The target is the xanthine/uracil permease from Dysgonomonas sp. PF1-16.

Target sequence: MGINKVKDYTPVYIDVRMKEKLQTLVASLQHIVPEITPTILLSNILADHLSVNRELITRAANEGLKRSLASTFNEKDLKD

Starting minibinder sequence: DDISFEFAISFAAAVLRVVIRLGKKEGRSDSEIRSVLRKVVKILFEDVLKSKGSPEAKKRIEEIIKEAEELLKKQ

All structures and binding outcomes here are computed predictions, and none comes from an assay.

Design 1 makes two swaps in the binder's first helix, E6→W and V15→W. E6 only grazes target L56, while V15 rests against target I45. The model suggests that the pair leaves affinity lower than that of the starting binder. W6 now lies on target L56, and W15 spreads across target L22, L25, L41 and I45. Binder F11 also picks up target L46, and binder I43 reaches target K21. The added contacts do not explain the loss, though a tryptophan may be too bulky for the helices to settle together. Neither swap is kept.

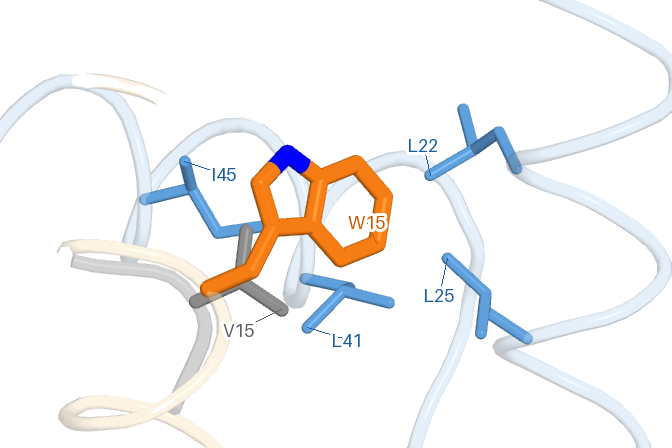
V15→W beside target L22, L25, L41 and I45, with the old side chain in gray, the new one in orange and target residues in blue. Only one of the repeated predictions is pictured each time, with dashes for its possible hydrogen bonds; some don't hold up in repeat predictions, and the text doesn't count them.

Design 2 combines R28→W in the binder's loop with I43→F in its second helix. R28 lies against target I32 and hydrogen-bonds to its backbone, and I43 sits on target T24 and L25. For this variant, we'd expect binding to be far weaker than the starting binder's. The model cannot place the binder reliably, so there are no new contacts to read. Losing the arginine's hydrogen bond and crowding position 43 are both plausible causes. The starting binder remains the best design so far.

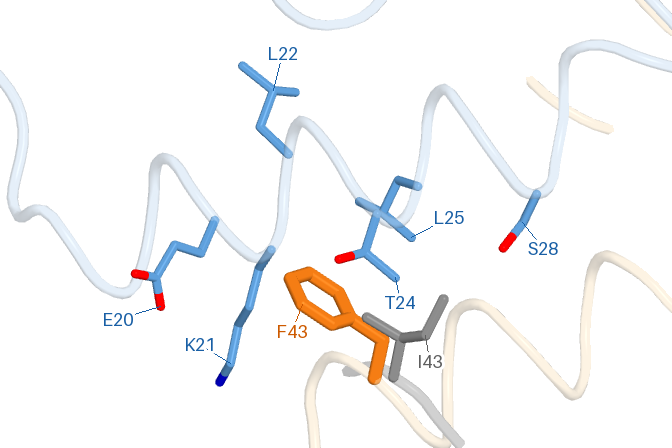
I43→F, overlaid on the earlier design's pose, with target E20, K21, L22, T24, L25 and S28.

Design 3 tries V15→G in the first helix and V40→A in the second. V15 contacts target I45, and V40 contacts target L25. Computed against the best design so far, the outcome is positive for binding. G15 and A40 only brush those same partners, but contacts appear elsewhere: binder F11 meets target L42, binder I43 meets target K21, and binder D47 forms a salt bridge with target R17. Trimming the valines may let the binder seat itself better, although the two effects cannot be separated. Both swaps are carried forward.

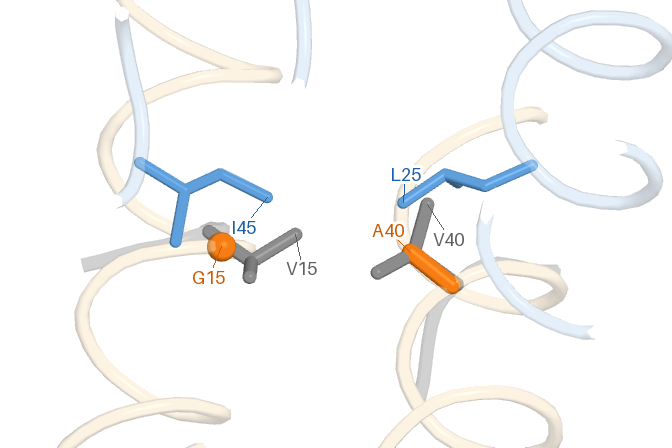
V15→G and V40→A with target L25 and I45.

Design 4 pairs R28→F in the loop with E32→F in the second helix. R28 holds target I32 through packing and a hydrogen bond to the backbone, while E32 hardly reaches that residue. For these swaps, the model expects binding to fall sharply. No dependable arrangement of the complex emerges. Phenylalanine's side chain cannot donate the hydrogen bond that arginine supplies, which may matter, but F32 could also contribute. Both swaps are dropped.

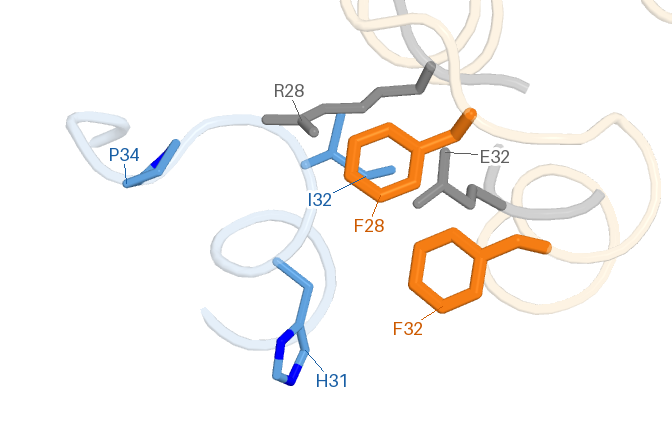
R28→F and E32→F near target H31, I32 and P34.

Design 5 makes the single swap I43→W in the second helix, where the isoleucine lies across target K21, T24 and L25. Per the model, this probably impairs recognition of the target. W43 keeps target T24 and L25 but trades target K21 for S28, and binder K39 loses its own contact with that serine. The large ring seems to take over a neighbor's place on a surface that isoleucine already fits. I43 stays.

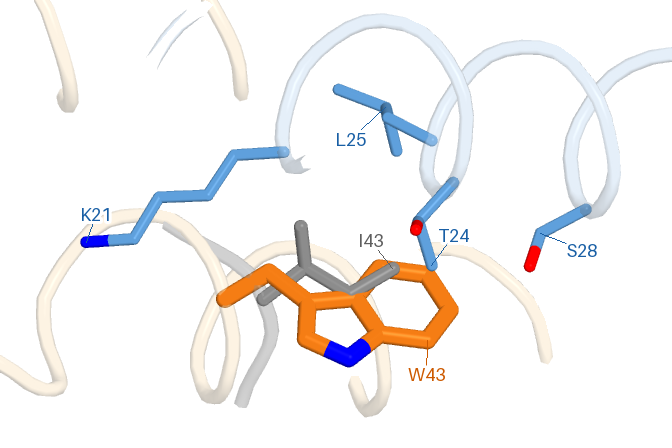
I43→W with target K21, T24, L25 and S28.

Design 6 changes the first helix with F11→M and E26→Y. F11 touches target M18, L42 and I45, and E26 leans on target V33. The predicted binding outcome, compared with the best design so far, is a wash. M11 shifts to target L46 and H49. Y26 retains target V33, adds target P34 and hydrogen-bonds to target E35. Either both positions tolerate these changes, or a gain at one cancels a loss at the other. Neither swap is adopted.

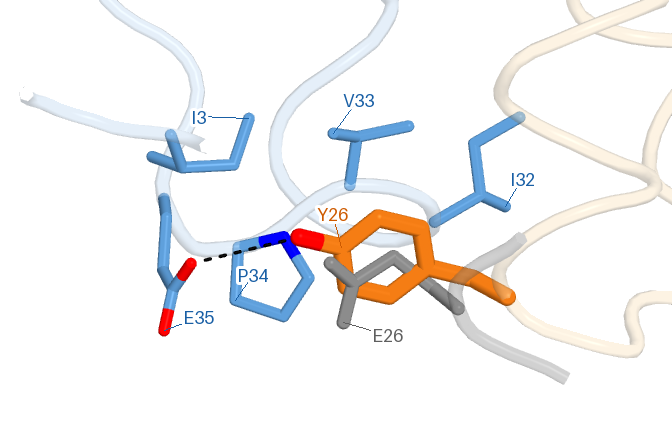
E26→Y with target I3, I32, V33, P34 and E35.

Design 7 introduces G15→I and R17→H, both in the first helix. G15 makes only glancing contact with target I45. Binder R17 lies along target D48 and V52 and forms a salt bridge with the aspartate. The model suggests that these swaps leave affinity much lower than before. I15 contacts target L25 and I45, while H17 scarcely reaches target D48. Binder L44 comes off target L25, and the bridge between binder D47 and target R17 disappears. Histidine, shorter and mostly uncharged, is probably a poor partner for the aspartate, and renewed bulk at position 15 may disturb the seating of the second helix. G15 and R17 are retained.

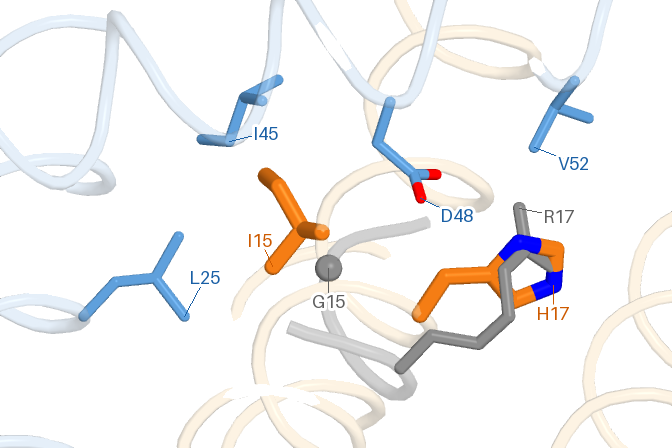
R17→H and G15→I with target L25, I45, D48 and V52.

Design 8 puts V18→Q in the first helix and L44→A in the second. V18 sits against target N44 and I45, and binder L44 against target L25. For this variant, we'd expect weaker binding than for the best design so far. Q18 keeps the valine's partners and adds a hydrogen bond to target D48, but A44 has no lasting contact. Binder R17 loses its packing against target D48 and V52, and binder R21 loses its salt bridge to target D48. The glutamine may compete with the arginines for that aspartate, while the alanine gives up a hydrophobic contact. The pair is set aside.

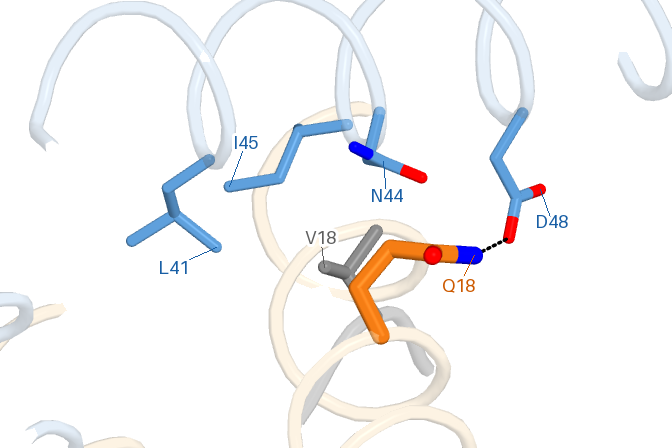
V18→Q with target L41, N44, I45 and D48.

Design 9 tests R28→F alone, replacing the loop arginine that rests on target I32 and bonds to its backbone. Computed against the best design so far, the outcome is strongly negative for binding. The model again finds no trustworthy placement for the binder. This swap is therefore enough to produce a loss like that of design 4, with no change at position 32. Since both aromatic replacements accompany large predicted losses, the arginine's reach and hydrogen bond probably anchor this end of the interface. R28 stays.

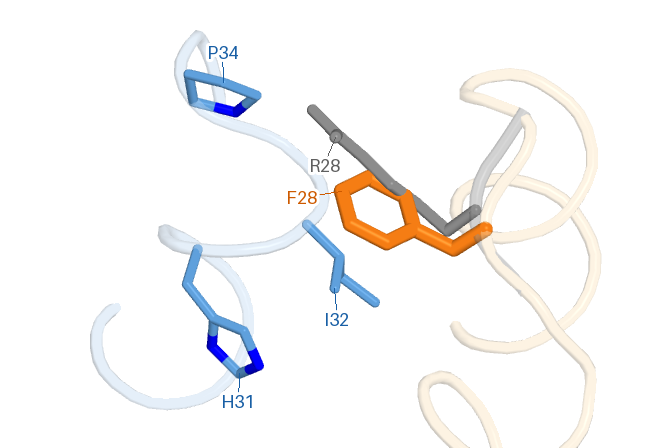
R28→F near target H31, I32 and P34.

Design 10 makes the swap L49→F in the second helix, at a position with no consistent target contact. The model expects binding to hold. F49 does not engage the target either, which probably explains the indifference. The salt bridge from binder D47 to target R17 is lost without evident cost, suggesting that it contributes little. The swap is not carried forward.

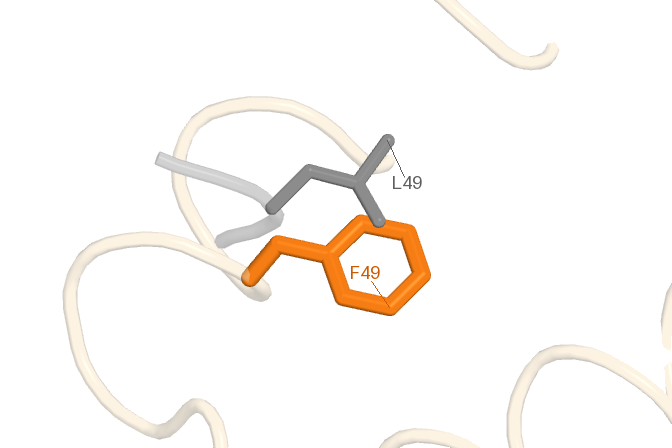
L49→F, with no target residue close enough to be drawn.

Design 11 combines S10→L and E26→A in the first helix. S10 hydrogen-bonds to target H49 and N53, and E26 touches target V33. Per the model, the pair probably leaves recognition of the target intact. L10 exchanges the hydrogen bonds for packing against target H49, and A26 just skims target I32. Unless opposing effects cancel, neither the serine hydroxyl nor the glutamate appears essential. The best design so far is unchanged.

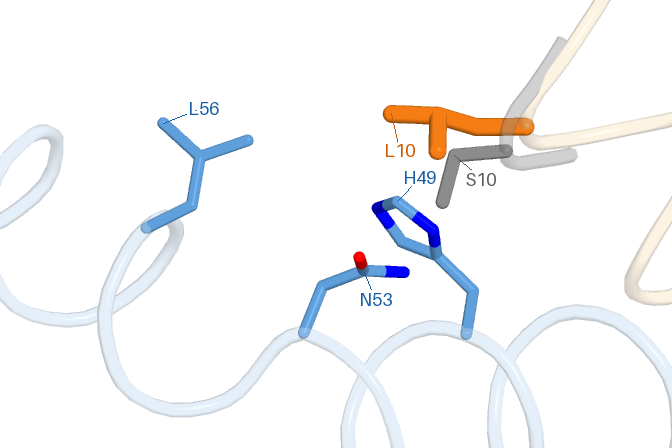
S10→L with target H49, N53 and L56.

Design 12 tries I33→M in the second helix, where the isoleucine makes only marginal contact with target I32. The predicted binding outcome, relative to the best design so far, is a loss. M33 makes fuller contact with target I32, so the contacts do not account for the result. One possibility is that the flexible methionine supports the binder's own fold less well. I33 is retained.

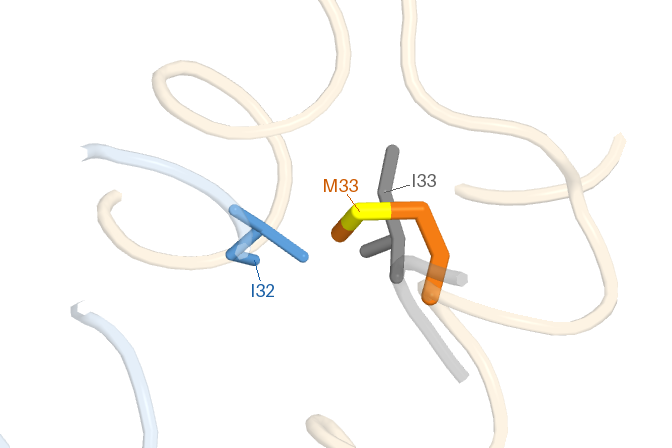
I33→M beside target I32.

Design 13 makes the swaps F7→L and F11→L, one turn apart on the first helix. F7 rests on target H49, and F11 on target M18, L42 and I45. The model suggests that the pair leaves affinity higher than before. L7 now lies against target L56 and A60, and L11 takes over target H49. The leucines remain hydrophobic but are smaller than the rings, and may fit more comfortably along this target helix. Neither is tested alone, so the credit belongs to the pair, and both are carried forward.

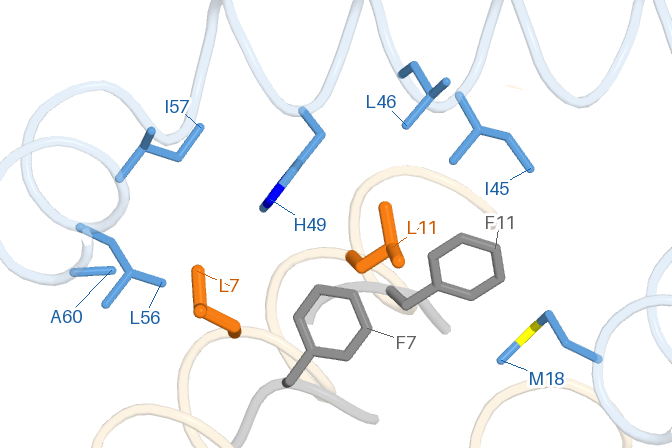
F11→L and F7→L with target M18, I45, L46, H49, L56, I57 and A60.

Design 14 places I3→L near the start of the first helix, where the isoleucine touches target A60. For this variant, we'd expect binding on par with the best design so far. L3 keeps target A60 and adds target E63, and binder S10 gains packing against target N53. The two similar side chains seem interchangeable here, and the extra contacts bring no predicted benefit. The binder keeps I3.

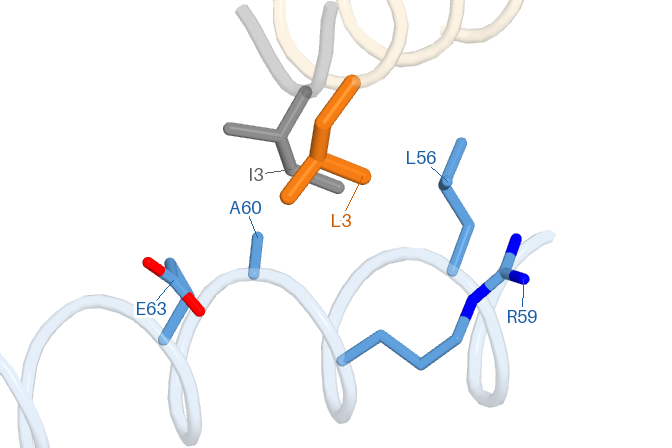
I3→L with target L56, R59, A60 and E63.

Design 15 tests L44→H in the second helix, where the leucine lies against target L25. Computed against the best design so far, the outcome is heavily negative for binding. H44 retains only a faint touch on target L25. A polar ring is probably a poor substitute in a contact between two leucines. That reading also fits design 8, where alanine loses the same contact, albeit alongside another swap. L44 stays.

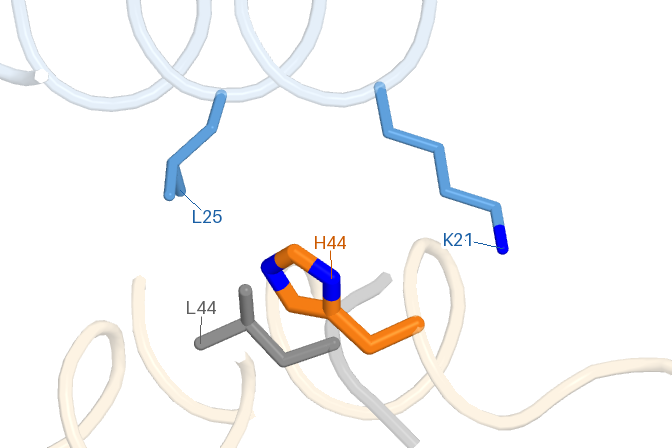
L44→H with target K21 and L25.

Design 16 makes the swap S10→A in the first helix. In the best design so far, S10 is linked to target N53 by a backbone hydrogen bond. The model expects binding to rise. A10 preserves that bond, which needs no hydroxyl, and also nestles against target N53. Alanine favors helices and may be easier to bury than serine. Leucine brings no predicted gain in design 11, so small size may matter too, though that design differs at other positions. A10 is carried forward.

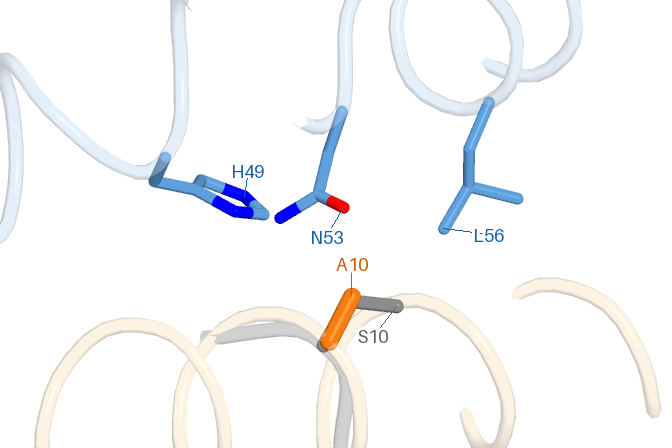
S10→A with target H49, N53 and L56.

Design 17 pairs E32→M with V36→L in the second helix. E32 lightly brushes target I32, and V36 sits among target S28, L29 and I32. Per the model, these swaps probably impair recognition of the target. M32 now rests on target I32 and L36 keeps the valine's partners, but binder K39 loses target S28. That contact also disappears in design 5, so extra bulk near this serine may be disruptive, although neither swap can be singled out. Both are dropped.

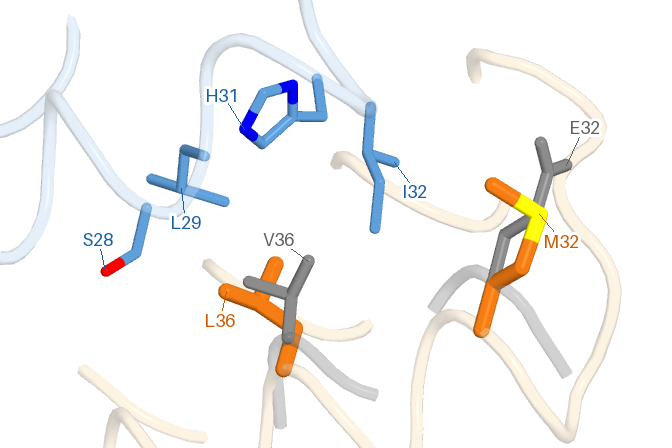
V36→L and E32→M with target S28, L29, H31 and I32.

The best design overall is design 16, which carries F7→L, S10→A, F11→L, V15→G and V40→A. It is predicted to bind far better than the starting binder, and the model is confident in its interface.

Final sequence: DDISFELAIALAAAGLRVVIRLGKKEGRSDSEIRSVLRKAVKILFEDVLKSKGSPEAKKRIEEIIKEAEELLKKQ

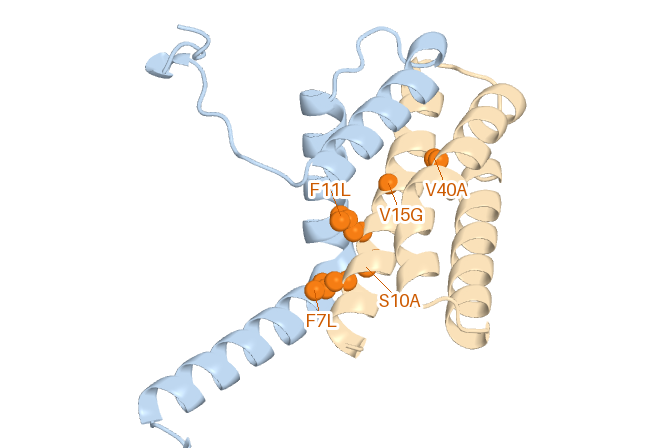
The whole final complex, with the target in pale blue, the binder in pale orange and the side chains that differ from the start as orange spheres.

Against this target, the predictions favor a face of small and medium aliphatic side chains, supported by well-placed arginines. On the binder's first helix, I3 and L7 cover the patch around target L56, I57 and A60, A10 fits against target N53, and L11 and A14 meet target H49. Binder V18 and V19 continue the strip over target I45 and L29. On the second helix, V36 meets target S28, L29 and I32, while I43 and L44 cover target L25. Very small residues are favored at binder positions 15 and 40, at least as a pair.

Among the polar contacts, the predictions most clearly favor arginine at binder position 28, bonded to the backbone of target I32. They also support keeping binder R17 and R21 beside target D48, though that evidence comes from paired swaps. Binder positions 3, 26 and 49 appear tolerant of the changes tried.

The changes to avoid, by these predictions, are an aromatic ring at binder position 28, tryptophan at 43, histidine at 44 and methionine at 33. Bulk at position 15 and crowding near target S28 are probably unfavorable as well. Added contacts alone are a poor guide here, since every predicted gain comes from making side chains smaller while leaving the arginines and the hydrophobic cover on target L25 in place.